Mutating a minibinder against a Pyrobaculum calidifontis protein

The target was the CobQ/CobB/MinD/ParA nucleotide binding domain-containing protein from Pyrobaculum calidifontis.

Target sequence: MPLKAAIGALYATPNVICITSGSKGGTGKTTFAAVAAYVWRSLGVPVRVAKTASAAGFYLVDLPAFRLDDVLFVKILSKCKALIYVVDEDFETLGSVERLHAAVRGEVYGVILNKVFRKPGEVFVKAYKRFGDVYVVPFDEKLAVHRAVGVPPFRVKSPATLAMAEAAVDLLLKNKF

Starting minibinder: MTKEELEKKRKEVVKRLVELFEEALDKGDSDEEQFRLFRQGMKENKAILATYPGNEILQRTLASLK

The predicted pose of the binder on its target:
Amino acid sequence: MPLKAAIGALYATPNVICITSGSKGGTGKTTFAAVAAYVWRSLGVPVRVAKTASAAGFYLVDLPAFRLDDVLFVKILSKCKALIYVVDEDFETLGSVERLHAAVRGEVYGVILNKVFRKPGEVFVKAYKRFGDVYVVPFDEKLAVHRAVGVPPFRVKSPATLAMAEAAVDLLLKNKF
Amino acid sequence: MTKEELEKKRKEVVKRLVELFEEALDKGDSDEEQFRLFRQGMKENKAILATYPGNEILQRTLASLK
Repeated sequence: MPLKAAIGALYATPNVICITSGSKGGTGKTTFAAVAAYVWRSLGVPVRVAKTASAAGFYLVDLPAFRLDDVLFVKILSKCKALIYVVDEDFETLGSVERLHAAVRGEVYGVILNKVFRKPGEVFVKAYKRFGDVYVVPFDEKLAVHRAVGVPPFRVKSPATLAMAEAAVDLLLKNKF
Repeated sequence: MTKEELEKKRKEVVKRLVELFEEALDKGDSDEEQFRLFRQGMKENKAILATYPGNEILQRTLASLK
């Protein structure tokens, strides 16, 4: 059986893991999705990054910022087996994710606390730890400008890239996919 | 082995896999070489990886690749 066909049979019912920051954008969800997908594919997992899931396969769905009254994205959210929150040290982001978390019943694999300039603020780590394991990713200018210089984020030599890769490895191993 | 010892070994495996990712990134290795290094790292750590919930998908993929 060809590898692609064998993997398709494994995921005949879509395996959908969703990345979100609730209604607040700009937290680095797309960057983390790209790094995680690369790492997981390198470990042999046939993941695709998508905005929605199709009938079969393994999907990492990079959700745009959305309000809870947005029927389209709420429907996509209902298909998520699990969530990964990608957040920053911004109280608007925290409030947004708190509201989302109170409304959903799905499993949360973890929280990526992104763009941390020095040490993570204890208020944010403590708050997000209520939802799952917290992975701190430092801010790094090289990763922040990767699109402008035409470099995929998983090819950027930075502490931020390595922290995202570590989170991706740990998330894959610690959870049942 | 104790719960504490097992958790320490699991953390070591995660660190090892990230080191292989970093090595490939520093050298500019191809995607194929990155996959080969990860597969080797997984084989070297098979017993500890078997204790992770996520091991099922990794083992199915590894078996398919032979």

All structures and binding effects here came from computation rather than measurement.

The first mutant, E22M in helix 1, had lower predicted affinity than the starting design. Methionine lay against target Leu162 as glutamate had, but binder Phe21 lost its contact with that leucine and binder Leu25 left target Val156. The added hydrophobicity may have disturbed neighbouring packing.

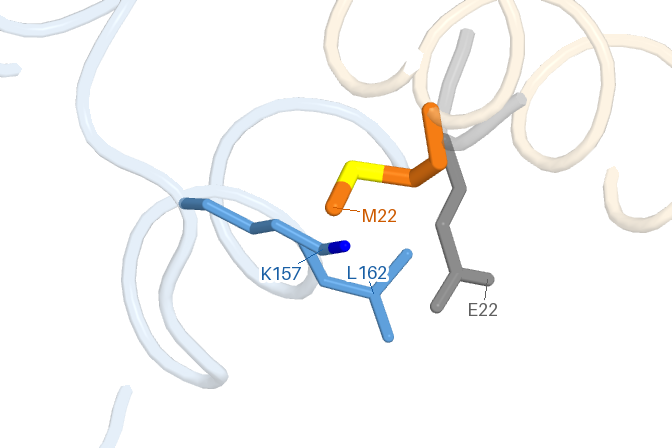
E22M beside target Lys157 and Leu162, with the old side chain gray, the new one orange and target residues blue. These views use one predicted model apiece and draw its polar contacts as dashes; a bond that most other predictions lack is treated as absent in the text.

With Q34E in helix 2, predicted binding was much weaker. Glutamate kept glutamine's packing on target Tyr38, hydrogen-bonded to it and formed a salt bridge with target Arg155. However, binder Leu25 and Asp31 lost packing contacts, perhaps because another negative charge near Asp31 unsettled the patch.

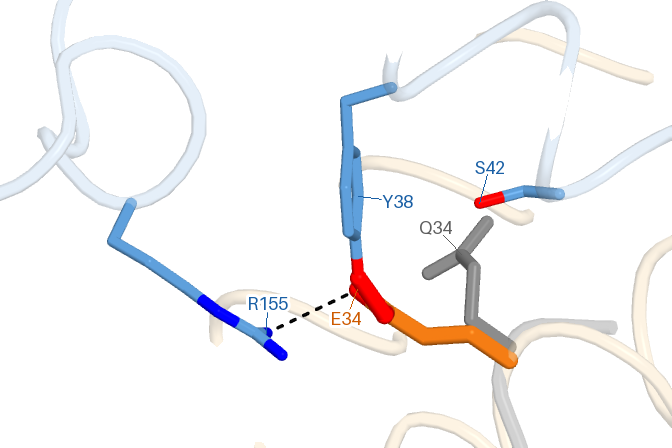
Q34E with target Tyr38, Ser42 and Arg155.

L49S, in helix 2, outperformed the parent in silico and was carried forward. Leucine had rested on target Leu173, whereas serine made no lasting contact. Binder Val13 now reached that leucine, and binder Gly28 gained a backbone hydrogen bond to target Arg155, so any benefit was probably indirect.

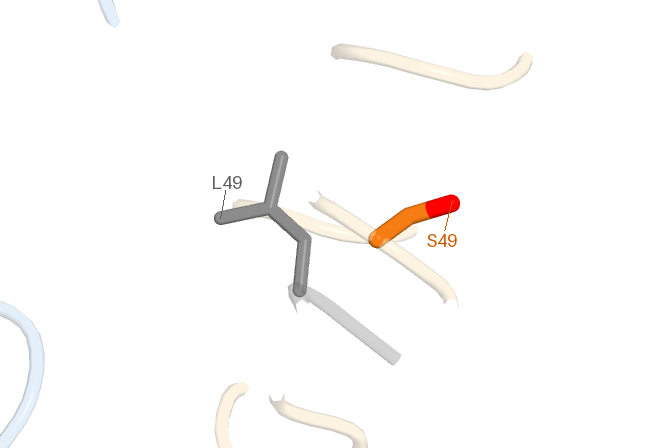
L49S, with the old binder laid onto the new pose and no target residue close enough to draw.

Predicted affinity decreased with D29K/S30N/F38A. The two loop positions kept their relationship to target Arg155, and alanine in helix 2 still touched target Ser42. Binder Gly28 lost its bond to that arginine and binder Asp31 left target Phe154, but no single mutation could be blamed.

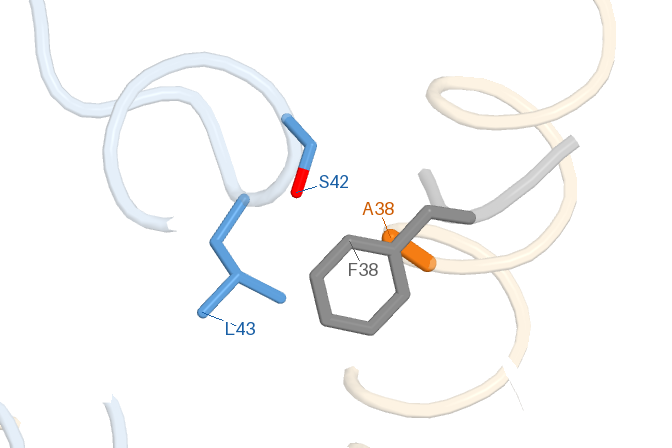
F38A near target Ser42 and Leu43, with the old binder laid onto the new pose.

V18H made the binder far less likely to bind, by the model. Valine in helix 1 had packed against target Glu166, and with histidine the complex could not be placed reliably. The ring may have been too bulky to fit against the target helix.

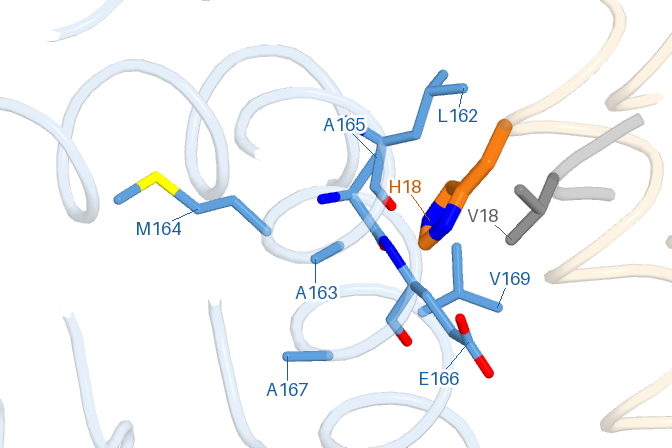
V18H laid onto the parent's pose, beside target Leu162 through Ala167 and Val169.

For V14T/G28S/I48M, predicted binding was stronger, and this mutant became the parent. In helix 1, threonine kept valine's packing on target Val169 and Asp170 while hydrogen-bonding to the aspartate. In the loop, serine added a side-chain hydrogen bond to target Arg155 alongside the backbone one, although binder Asp31 lost its salt bridge there. Position 48 in helix 2 stayed off the target. The new hydroxyls plausibly helped, but neither was tested alone.

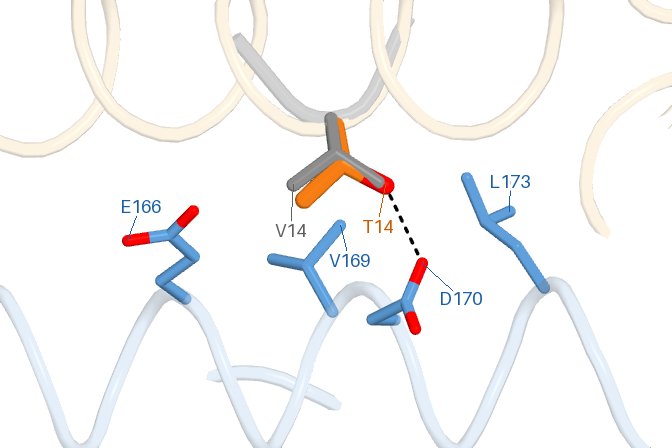
V14T with target Glu166, Val169, Asp170 and Leu173.

F21L, in helix 1, underperformed the parent in silico. Phenylalanine had nestled among target Tyr38, Val39, Thr161, Leu162 and Ala165, while leucine only grazed part of that group. The smaller side chain apparently left this largely hydrophobic pocket underfilled.

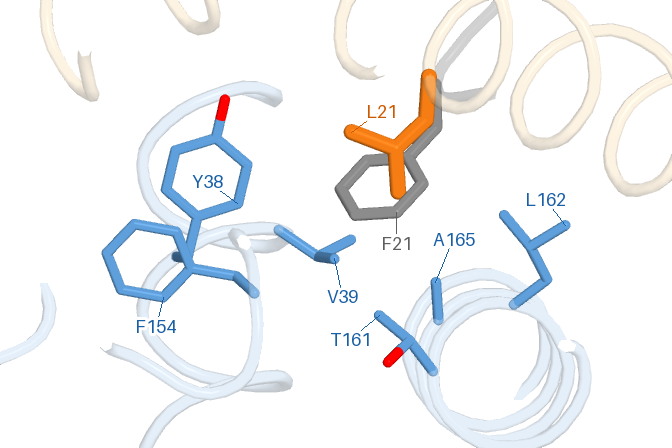
F21L among target Tyr38, Val39, Phe154, Thr161, Leu162 and Ala165.

V18A left predicted affinity about level, so the parent stayed. Alanine touched target Glu166 as valine had, suggesting that the position tolerated shrinking better than enlargement.

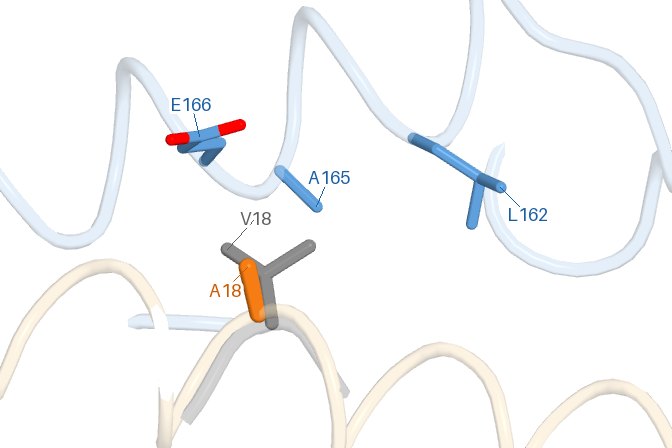
V18A beside target Leu162, Ala165 and Glu166.

R60K, in helix 3, made little difference to predicted binding and was not kept. The swap preserved the positive charge, and neither side chain engaged the target consistently.

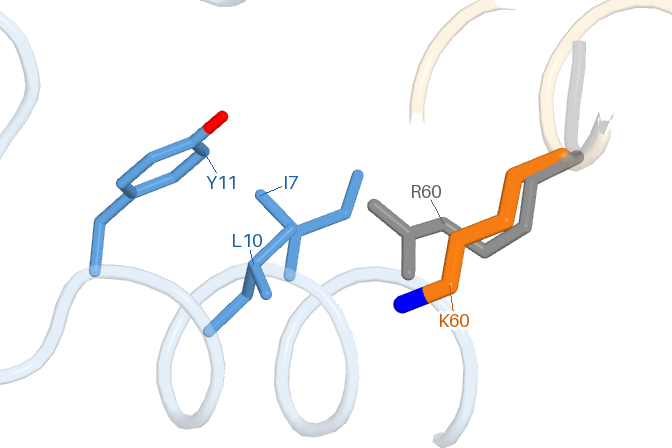
R60K with target Ile7, Leu10 and Tyr11.

Predicted affinity fell sharply with V18T/R39N/I57L. In the parent, Val18 had touched target Glu166, Arg39 in helix 2 had hydrogen-bonded to the backbone of target Ser42, and Ile57 in helix 3 had leaned on target Val45. The mutant gave no dependable binding arrangement, leaving the responsible change unknown.

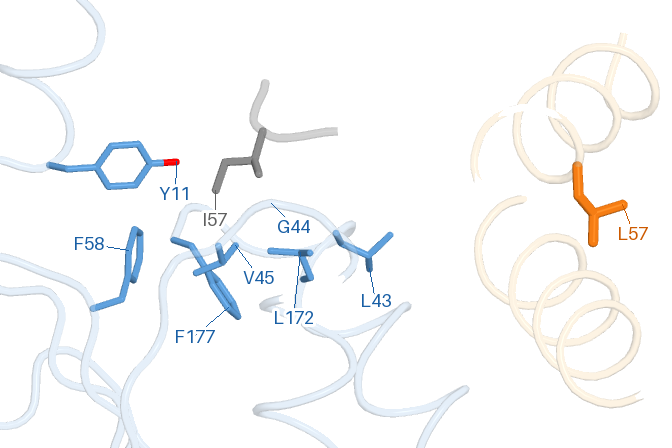
I57L laid onto the parent's pose, near target Tyr11, Leu43, Gly44 and Val45.

R10F, in helix 1, gave much weaker predicted binding. Arginine had formed a salt bridge with target Asp170 and packed along target Leu173 and Lys174. Phenylalanine kept that packing but could not pair with the aspartate, and the binder shifted on the target.

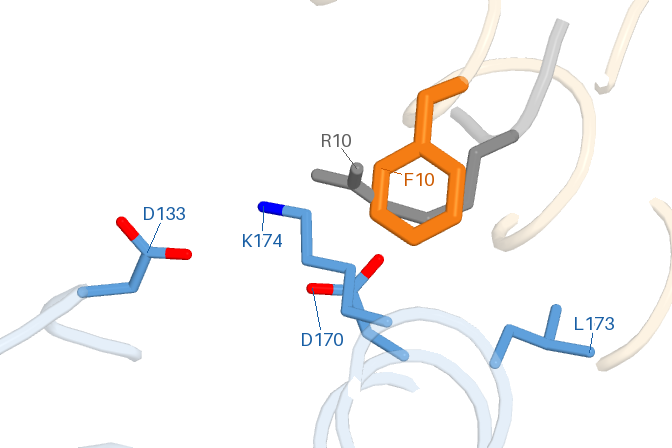
R10F with target Asp133, Asp170, Leu173 and Lys174.

R10H also lowered predicted affinity, though less severely. Histidine kept the same packing and hydrogen-bonded to target Asp170, but the salt bridge was gone and binder Thr14 lost its hold on the aspartate. A polar ring seemed only a partial substitute for a long, positively charged side chain.

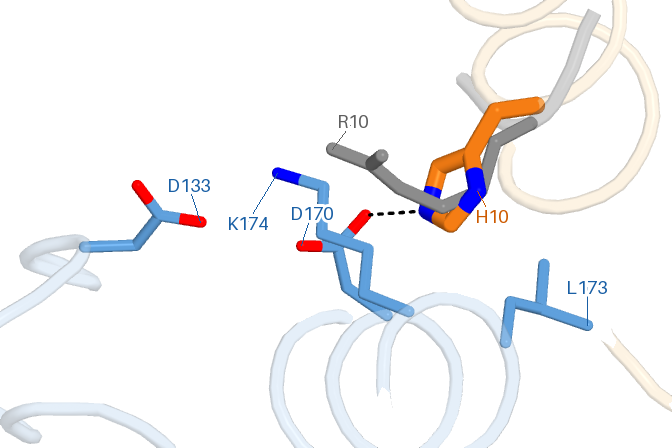
R10H with target Asp133, Asp170, Leu173 and Lys174.

S30T/Q34L/R60F performed about like the parent in silico and was set aside. Position 30 still only brushed target Arg155. Leucine gave up glutamine's hydrogen bonds to that arginine and the backbone of target Phe154, packing against target Tyr38 and Phe154, while phenylalanine reached target Leu3 and Ile7. Binder Phe21 lost some packing, so gains and losses may have cancelled.

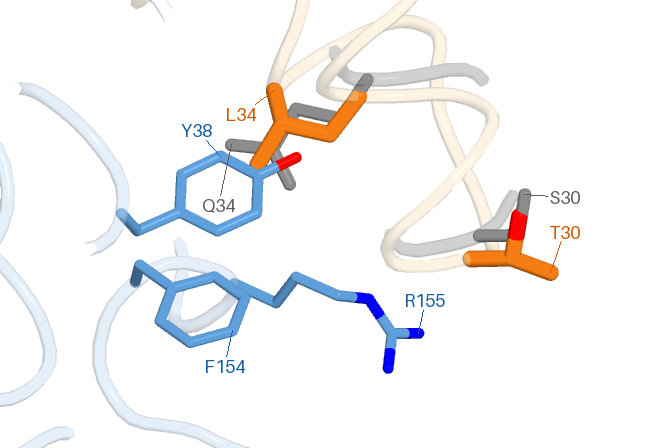
Q34L and S30T near target Tyr38, Phe154 and Arg155.

S49L increased predicted affinity and was adopted. Neither serine nor the restored leucine held a steady target contact, so the interface did not explain the gain. Leucine generally favors helices more than serine, but the opposite swap had helped earlier, so any preference may have depended on the mutations acquired in between.

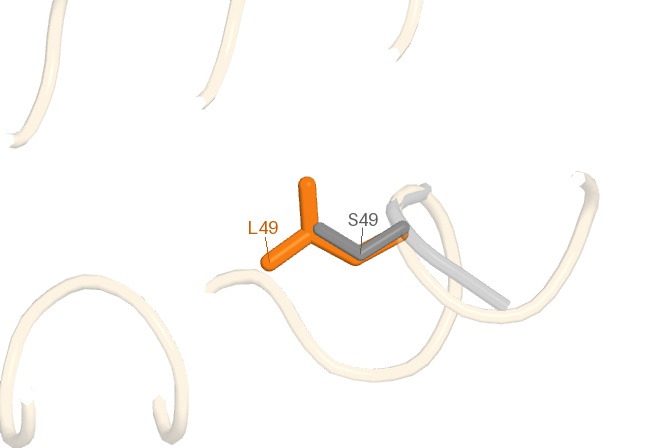
S49L, with no target residue close enough to draw.

With F35N in helix 2, predicted binding was essentially unchanged, and the parent was retained. The backbone hydrogen bond to target Tyr38 survived, and packing on target Ser42 gave way to a hydrogen bond with it, apparently an even trade.

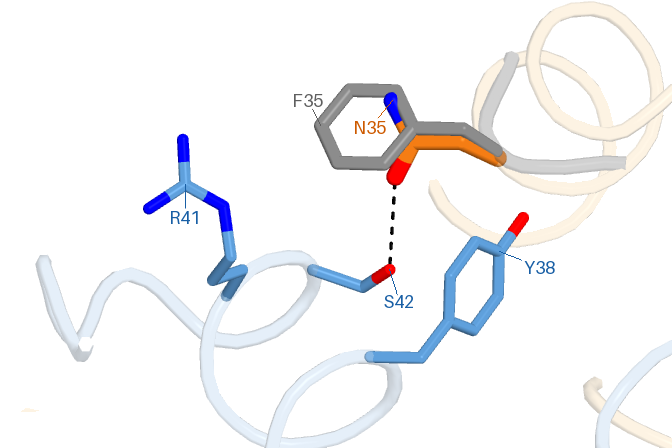
F35N beside target Tyr38, Arg41 and Ser42.

Q34M/N55S/E56K was about as likely to bind as the parent, by the model, and did not replace it. Methionine kept the packing on target Tyr38 without glutamine's hydrogen bonds. In the loop before helix 3, serine stayed against target Leu173 but lost asparagine's bond to the backbone of target Leu172. Position 56 remained away from the target. The lost bonds seemed dispensable in this combination.

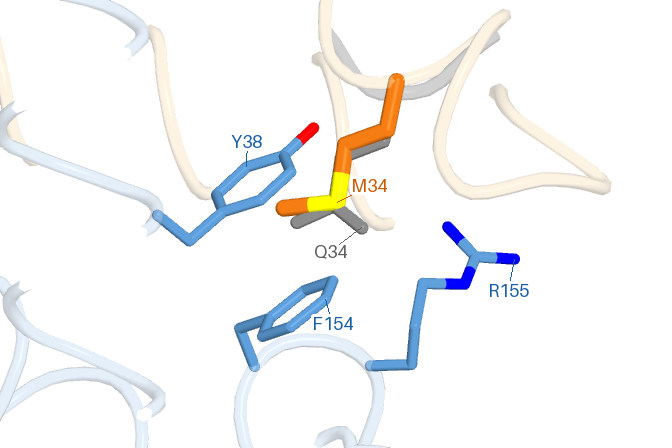
Q34M with target Tyr38, Phe154 and Arg155.

Predicted affinity was far lower for D29L/F35L/Y52R. Binder Leu29 gained a backbone hydrogen bond to target Arg155, while binder Ser28 lost its bonds there. Binder Leu35 still touched target Ser42 but lost the backbone bond to target Tyr38. In the loop after helix 2, arginine traded tyrosine's packing on target Leu173 for target Lys174 and bonded to the backbone of both. Like charges meeting there may have hurt, but the mutations were not separated.

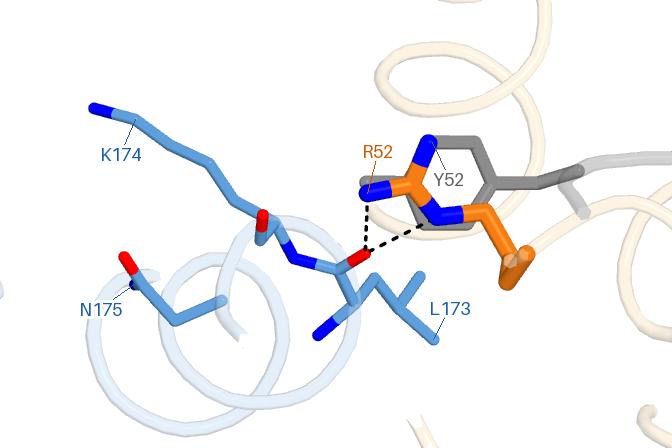
Y52R near target Leu173, Lys174 and Asn175, with the old binder laid onto the new pose.

The best design overall carried V14T/G28S/I48M, with position 49 back at its original leucine. It far outperformed the starting design in silico, and its interface was modelled with confidence.

Final minibinder: MTKEELEKKRKEVTKRLVELFEEALDKSDSDEEQFRLFRQGMKENKAMLATYPGNEILQRTLASLK

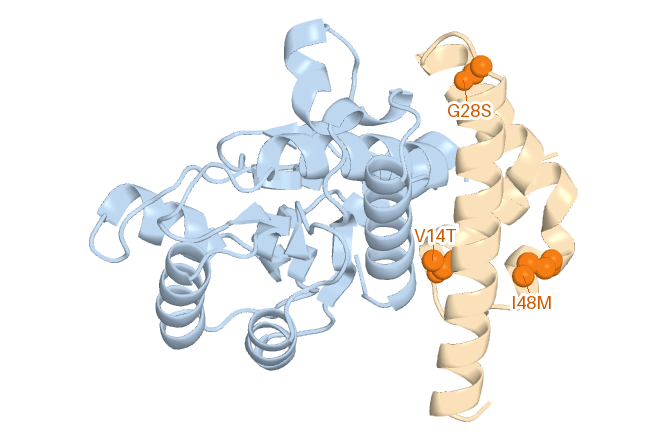
The final complex, with the target pale blue, the binder pale orange and side chains that differ from the start as orange spheres.

For this target, the predictions favored a large aromatic at binder position 21, filling the pocket formed by target Tyr38, Val39, Thr161, Leu162 and Ala165. They favored arginine at binder position 10 opposite target Asp170, and valine or alanine at position 18 against target Glu166. Binder Thr14 and Ser28 offered hydroxyls to target Asp170 and Arg155, though their benefit was seen only together with I48M. Binder Leu17, Met42, Tyr52, Ile57 and Leu58 covered the hydrophobic surface of target Leu43, Val45, Val169 and Leu173, but were not varied individually. Binder position 34 accepted neutral side chains in the combinations tried, and position 35 accepted phenylalanine or asparagine.

The predictions argued against shrinking binder Phe21, replacing Arg10 with a ring, or placing histidine at 18, methionine at 22 or glutamate at 34. The last of these showed that a new salt bridge could accompany much weaker predicted binding when the packing around it was lost.